# Fitting a helical minibinder to lactose-specific EIIA

A phenylalanine projects from the first helix of the lactose-specific EIIA component of the *Staphylococcus aureus* phosphotransferase system (PTS), amid a hydrophobic patch bordered by acidic residues. A 91-residue minibinder was modelled against this site, and a script changed it in steps, each made on the best design so far, the current lead. All structures and binding outcomes here were predictions, with no experimental measurements behind them.

Target sequence: MNREEVQLLGFEIVAFAGDARSKFLEALTAAQAGDFAKADALIEEGNNCIAEAHRAQTSLLAKEAQGDDIAYSVTMMHGQDHLMTTILLKDLMKHLLEFYKRG

Starting binder sequence: SSKKERAKAVMKQLFANLARLLYKKMKKYGLDLSDLDELIELMKEVLKAMDNLDDDEDIFEISDEEYLKAKRKVYKKLAKIFRQIRRAEAQ

A model of the two together, with the target as the first chain:
Amino acid sequence: MNREEVQLLGFEIVAFAGDARSKFLEALTAAQAGDFAKADALIEEGNNCIAEAHRAQTSLLAKEAQGDDIAYSVTMMHGQDHLMTTILLKDLMKHLLEFYKRG
Amino acid sequence: SSKKERAKAVMKQLFANLARLLYKKMKKYGLDLSDLDELIELMKEVLKAMDNLDDDEDIFEISDEEYLKAKRKVYKKLAKIFRQIRRAEAQ
Repeated sequence: MNREEVQLLGFEIVAFAGDARSKFLEALTAAQAGDFAKADALIEEGNNCIAEAHRAQTSLLAKEAQGDDIAYSVTMMHGQDHLMTTILLKDLMKHLLEFYKRG
Repeated sequence: SSKKERAKAVMKQLFANLARLLYKKMKKYGLDLSDLDELIELMKEVLKAMDNLDDDEDIFEISDEEYLKAKRKVYKKLAKIFRQIRRAEAQ
């Protein structure tokens, strides 16, 4: 994969990870307002966005495993950072919702 | 300031390159370009929001709420465009 292809894949990961983060943050706002049905729906949408980001990441890993040369891209590195931090937020979501349910 | 103007110039170049790559991809599959046009307008909103940042803000450590809100709109539109491209590629 050349640099332009890797850059576009990196932007794809950034887009889906960023959209997922926005949905998780909206879910916390909904939970804070007591709307747990809306919060759960937003979490599901965010999880779907993470799955879409993973698809892009898996395509890159598959090409690397096939022995393809993968061009370096700072945008791809940035996309990985976005995805990993968003997955951490995903893993915390149920615990954060429980705090709002207790309060 | 020259630091803020350099950061804005870098962001503008990244946006221009992304828009060019998306145009090529969308044109290849005969996709309607209206979502790309909307993305470009949202990118301009991000650049405008950068004008309100402190002169010494680091482009990677920006926490300004107006700027972050504008970027979230870009992420959402961009995700929509990538879904269109993926759907076209699967056919």

In the starting model, the binder's first helix lay against target Glu4, Gln7, Leu8 and Phe11, the projecting phenylalanine. Its third helix covered target Ala15 and Phe16 and reached the acidic Glu12, Asp19 and Glu52.

## The first helix near target Phe11

Step 1, N17L, replaced a binder asparagine that hydrogen-bonded to target Gln7. Predicted affinity increased, and the variant became the current lead. Leu17 packed against target Phe11, while binder Leu21 gained contact with target Leu8. Covering the aromatic ring was probably worth more than a hydrogen bond that water could also supply.

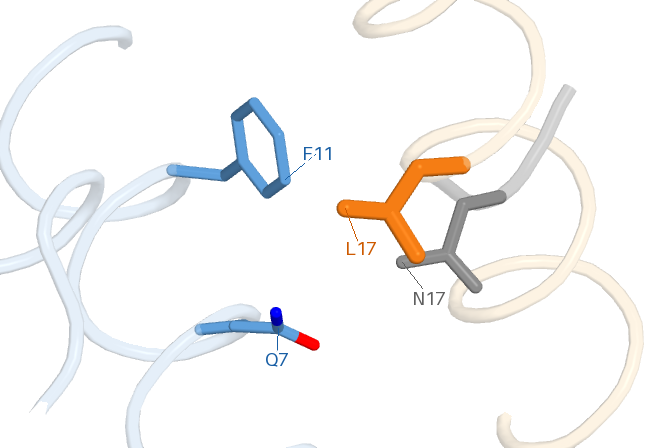
N17L beside target Gln7 and Phe11, with the old side chain in gray, the new one in orange and target residues in blue. Dashes in these pictures mark polar contacts in a single prediction; a bond that most other predictions lack is treated as absent in the text.

In step 2, L21E altered the leucine resting on target Glu4 and Leu8. The variant underperformed severely in silico and was discarded. Glu21 still touched target Leu8, but binder Leu17 left target Phe11, and binder Lys24 lost a salt bridge to target Glu4. A carboxylate was likely ill suited to a position between a hydrophobic side chain and another acid.

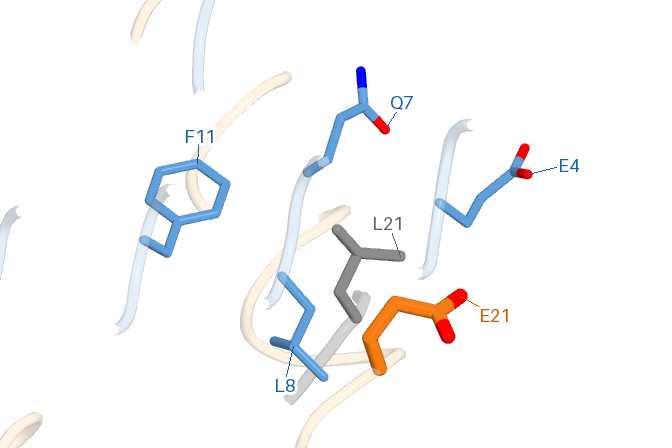
L21E among target Glu4, Gln7, Leu8 and Phe11.

## The rim near target Asp19

Step 3 combined K3R+S34K+K76R. Of the old residues, only Lys76 reached the target, grazing Asp19. Predicted affinity was essentially unchanged, so the current lead stayed. Arg76 formed a salt bridge with target Glu26, as did binder Arg72, but it also approached the positive charge of target Lys23. Binder Arg86 lost its packing against target Phe16.

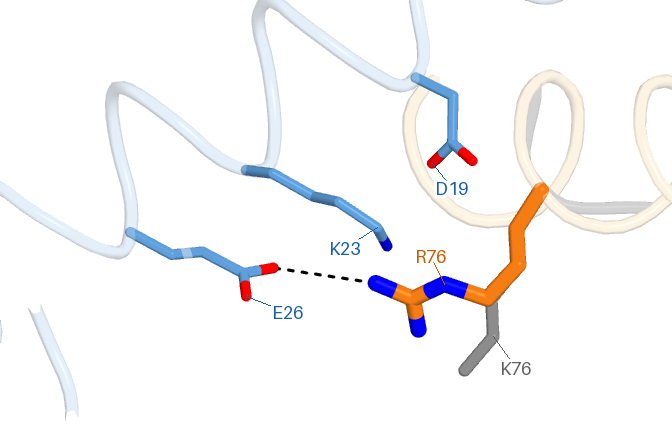
K76R from step 3, with target Asp19, Lys23 and Glu26.

Step 4 applied K76R alone to that same lysine near target Asp19. It was level with the current lead by the score and was not kept. Arg76 again lay near both target Glu26 and Lys23, where attraction and repulsion may have cancelled.

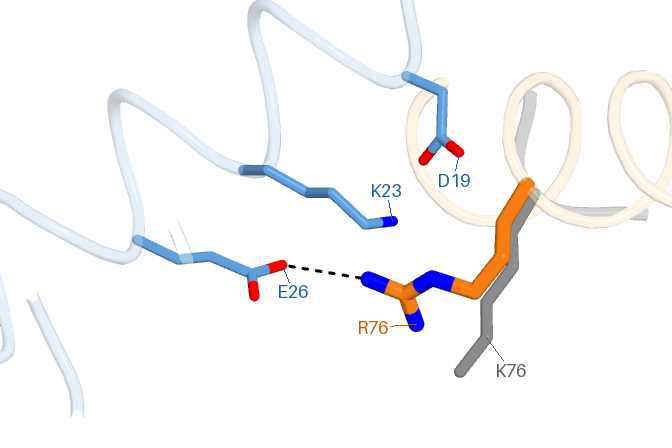
K76R from step 4, with target Asp19, Lys23 and Glu26.

## Around target Phe11 and Phe16

Step 5, L17F, enlarged the binder residue lying on target Phe11. The change was predicted to weaken binding, and leucine was retained. Phe17 touched target Gln7 and Phe11. Farther away, binder Arg86 lost its contacts with target Phe16 and its polar bonds to Glu52, and gained a hydrogen bond to target Ser59. The ring may have shifted the whole binder, suggesting that position 17 suited a hydrophobic residue of moderate size.

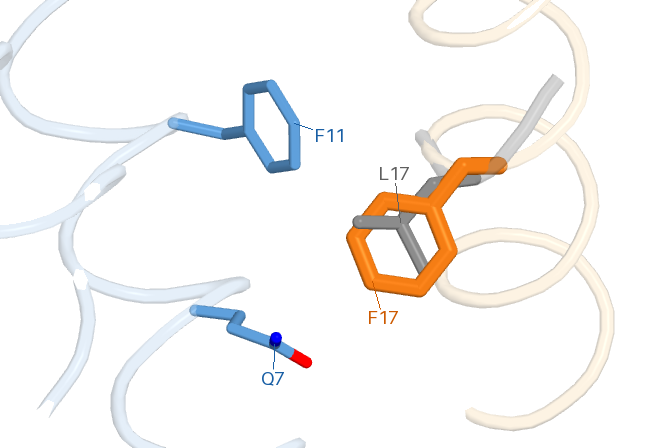
L17F beside target Gln7 and Phe11.

Step 6 made R86Y. The arginine had formed salt bridges with target Glu12 and Glu52, hydrogen-bonded to the Glu52 backbone and leaned on Phe16, although it lay near the like charge of target Arg55. The variant was inferior by the score and was dropped. Tyr86 merely packed against target Arg55, so the loss of polar contacts with the acidic edge was the likely cost.

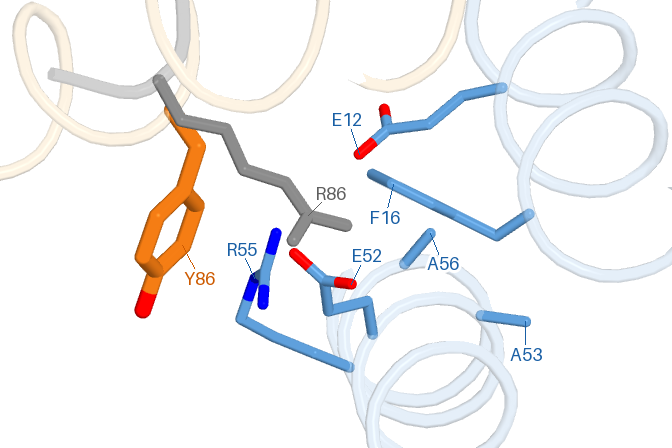
R86Y with target Glu12, Phe16, Glu52 and Arg55.

## The helical face over target Ala15 and Ser22

Step 7 introduced M50V+E61T+L78A. Binder Leu78 had rested on target Ala15, whereas Met50 and Glu61 had no lasting target contact. This design outperformed the current lead in silico and replaced it. Ala78 only brushed target Ala15, and the other two positions stayed out of the interface. A smaller side chain may have let the helices settle together, but the contacts did not explain the gain, and no single change could be credited.

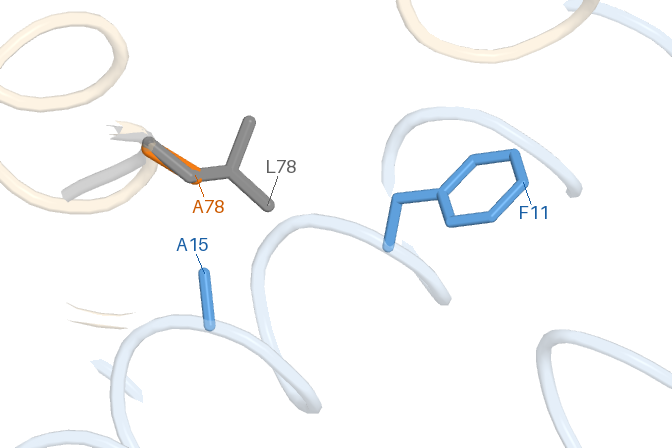
L78A beside target Phe11 and Ala15.

In step 8, L18V+K25W+A79F+R86N replaced residues that touched, respectively, target Phe11, Leu8, Phe16 and the acidic edge around Glu52. Predicted affinity decreased sharply, and the set was rejected. The binder could no longer be placed reliably on the target. Added bulk at positions 25 and 79, or lost reach at 18 and 86, could have been responsible.

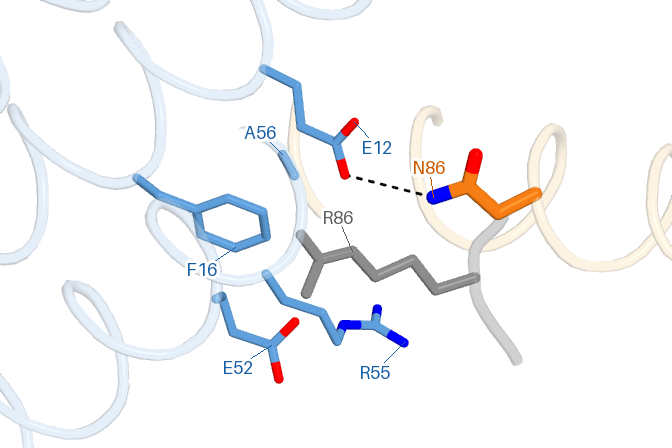
R86N with target Glu12, Phe16, Glu52 and Arg55.

Step 9 brought K3R+A7S+M11L+R72A. Among the replaced residues, only Arg72 had a regular target contact, against Ser22. The combination was superior by the score, and all four changes were carried forward. Ala72 scarcely reached target Ser22, and the others remained outside the interface. No new contact accounted for the improvement, which might have arisen within the binder's own fold.

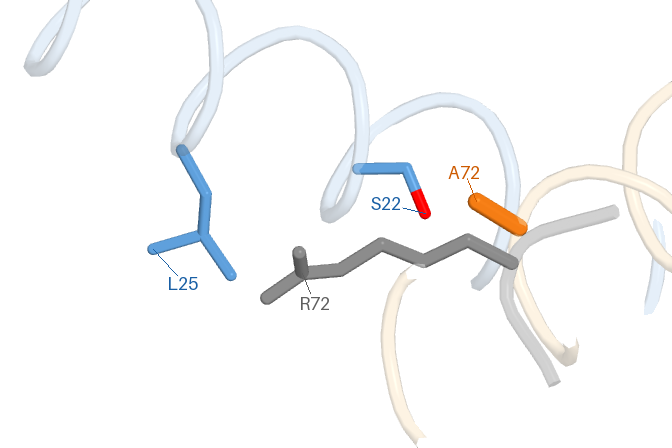
R72A near target Ser22 and Leu25.

## Behind the binding face

Step 10, D37K, reversed a charge on the binder's second helix, away from the target. Predicted affinity hardly moved, and the change was not adopted. Lys37 found no partner on the target either.

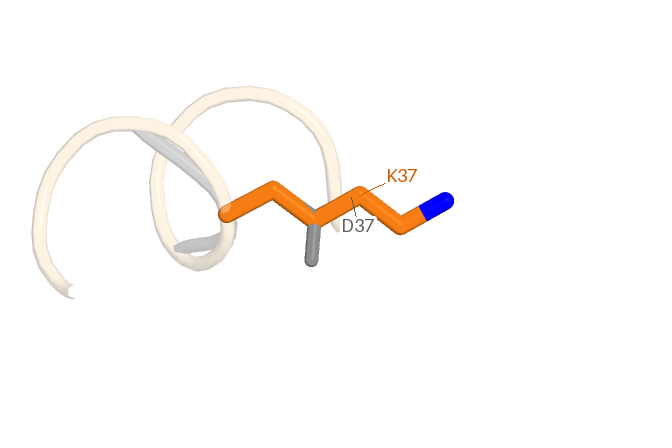
D37K, with no target residue close enough to be drawn.

Step 11 joined S34K+L42D+Y67L, all at positions without persistent target contacts. The variant performed about as well as the current lead in silico and was set aside. The new side chains also stayed clear of the target. Elsewhere, binder Tyr75 gained a hydrogen bond to target Arg21, while binder Leu22 lost contact with target Leu8.

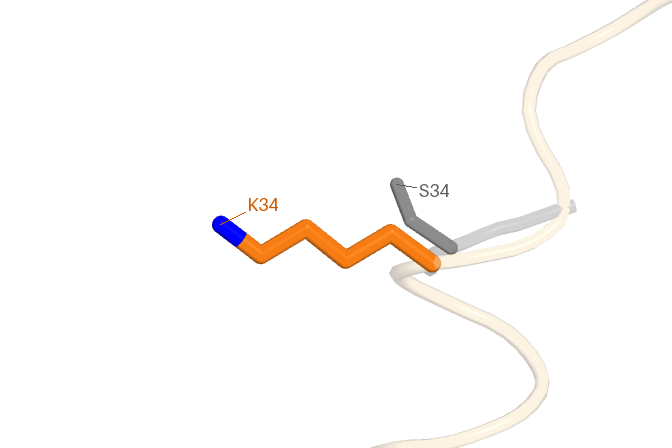
S34K, with no target residue within drawing distance.

In step 12, S1P changed the binder's first residue, which did not engage the target. The score did not separate the two designs, and serine remained. Proline likewise made no contact, and its backbone restriction probably mattered little at the chain's end.

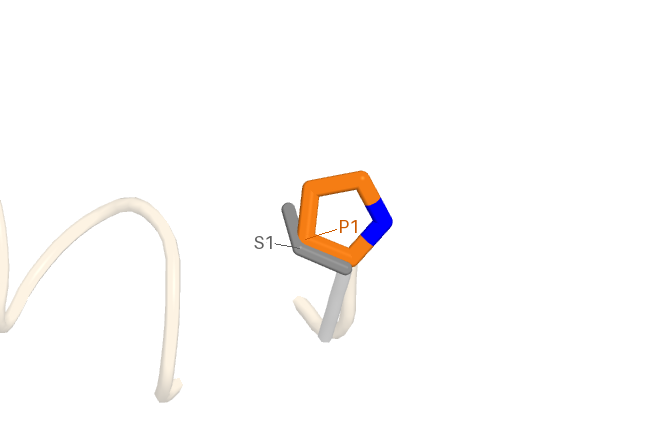
S1P, with no target residue near enough to show.

Step 13, L31I, exchanged a loop leucine outside the interface for its isomer. Binding was predicted to be much the same, so the current lead stood. Ile31 stayed off the target, and although binder Arg83 stopped packing against target Glu52, this had no evident cost.

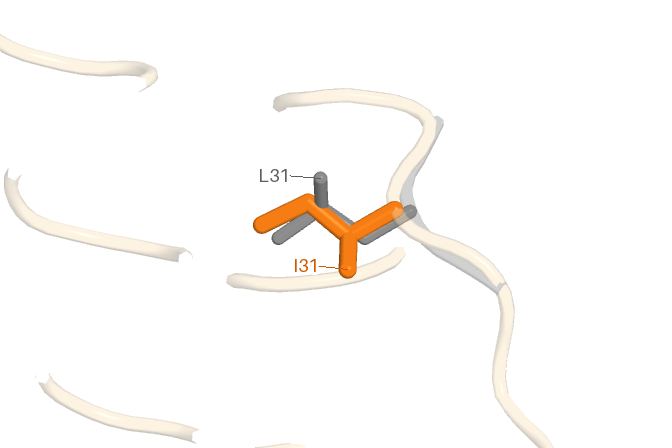
L31I, without any target residue in range.

## The hydrophobic centre and its borders

Step 14, L14V, shortened a binder residue that lightly touched target Phe11. The variant was comparable by the score and was not retained. Val14 packed against that ring, and binder Tyr75 hydrogen-bonded to target Arg21. Additional contacts in a model thus did not necessarily raise predicted affinity.

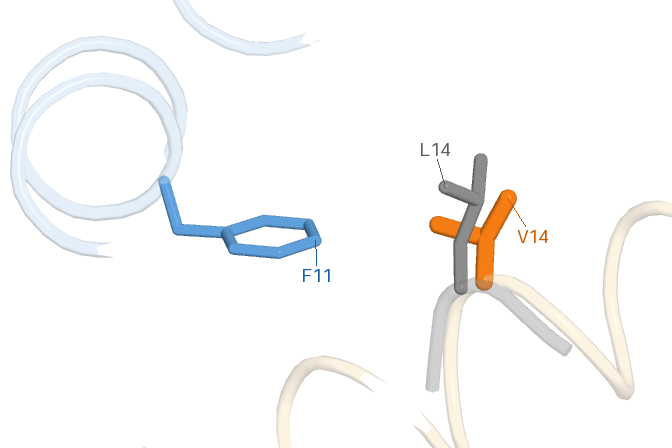
L14V beside target Phe11.

Step 15 combined L18M+K76Y+F82R. Binder Leu18 had lain on target Phe11 and Lys76 had grazed target Asp19, while Phe82 had nestled among target Leu8, Phe11, Glu12, Ala15 and Phe16. The changes were predicted to weaken binding greatly and were abandoned. No dependable bound arrangement emerged. Placing arginine in the largely nonpolar seat of Phe82 was a plausible cause, although that change was not tested alone.

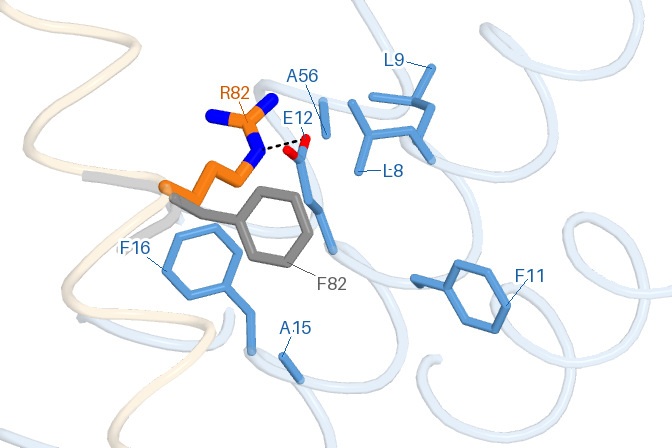
F82R among target Leu8, Phe11, Glu12, Ala15 and Phe16.

Step 16 made Y75T+K76H+R86H. Binder Tyr75 had covered target Gly18 and Asp19, Lys76 had skimmed that aspartate, and Arg86 had bridged target Glu12 and Glu52. Predicted affinity stayed about level, leaving the current lead in place. Binder Thr75 packed against target Ala15 and Gly18, and binder Ala79 gained contact with Ala15. His76 and His86 hydrogen-bonded to target Asp19 and Glu12, respectively. Unlike Tyr86, His86 kept a polar link to the acidic edge, which may have made it tolerable, though the accompanying changes could also have compensated.

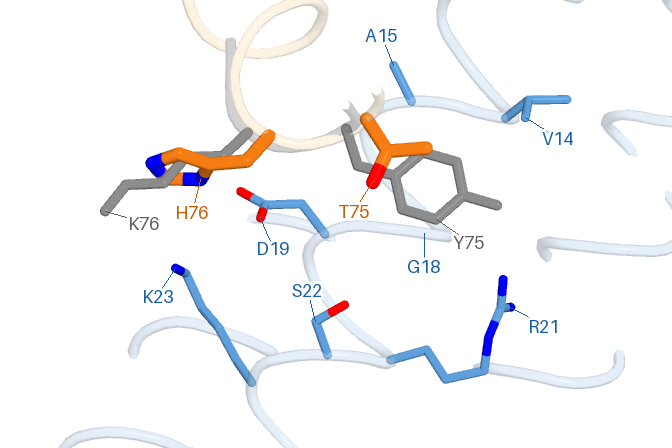
Y75T and K76H with target residues including Ala15, Gly18 and Asp19.

Step 17, L18Y, put an aromatic ring in place of a leucine that contacted target Phe11. Predicted affinity increased slightly, making this the current lead. Tyr18 kept that contact and also reached target Thr75, adding packing and a hydrogen bond. Binder Leu22 and Ala78 now met target Phe11 as Leu17 and Leu21 withdrew from it, and binder Tyr75 traded target Asp19 for Ala15. These offsetting shifts may explain why the gain was small.

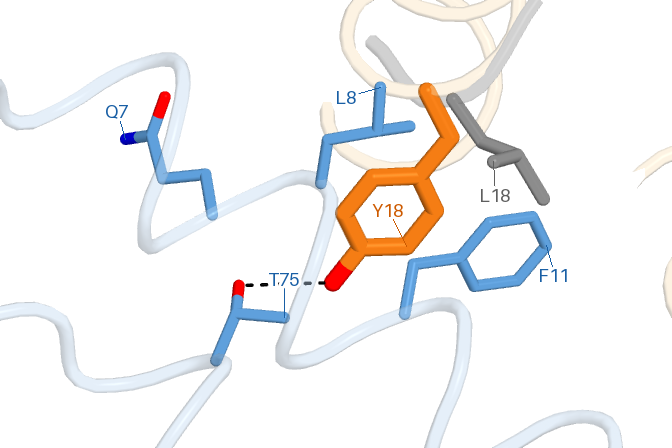
L18Y with target Gln7, Leu8, Phe11 and Thr75.

Step 18 applied Y18L+L21A+L22V+F82K to residues that together covered target Leu8, Phe11 and their surroundings. The variant was far inferior by the score and was rejected, and its placement on the target was uncertain. Trimming three side chains while adding a charge at position 82 probably dismantled the hydrophobic face, but the individual effects could not be separated.

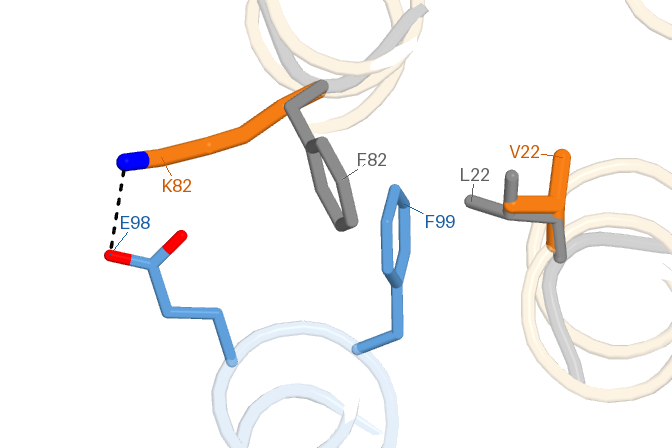
F82K and L22V, with the old binder laid onto the new pose and target Glu98 and Phe99 drawn.

## The assembled interface

The best design overall came from step 17 and carried K3R+A7S+M11L+N17L+L18Y+M50V+E61T+R72A+L78A. It outperformed the starting design by a wide margin in silico, and its interface was predicted with confidence.

Final binder sequence: SSRKERSKAVLKQLFALYARLLYKKMKKYGLDLSDLDELIELMKEVLKAVDNLDDDEDIFTISDEEYLKAKAKVYKKAAKIFRQIRRAEAQ

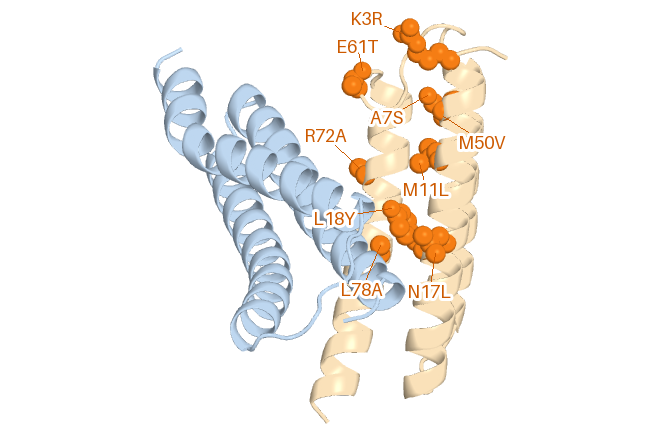
The whole final complex, with the target in pale blue, the binder in pale orange and side chains that differ from the start as orange spheres.

The predictions favored a hydrophobic cover for target Leu8, Phe11, Ala15 and Phe16, built around binder Phe82, Leu21 and Leu22. Tyrosine at binder position 18 offered a slight advantage and reached target Thr75. Leucine was preferred to asparagine or phenylalanine at 17, although its contact with Phe11 did not persist in the final model. Small alanines at 78 and 79 fitted against the target's rings, but neither was tested in isolation.

Around this centre, the favored models paired binder Lys24 with target Glu4, Arg83 with target Glu52, and Arg86 with target Glu12 and Glu52. Position 86 appeared to need a side chain that stayed bonded to this acidic edge. The predictions argued against an acid at 21, phenylalanine at 17 and tyrosine at 86, and, on the evidence of combined changes only, against a positive charge in place of Phe82.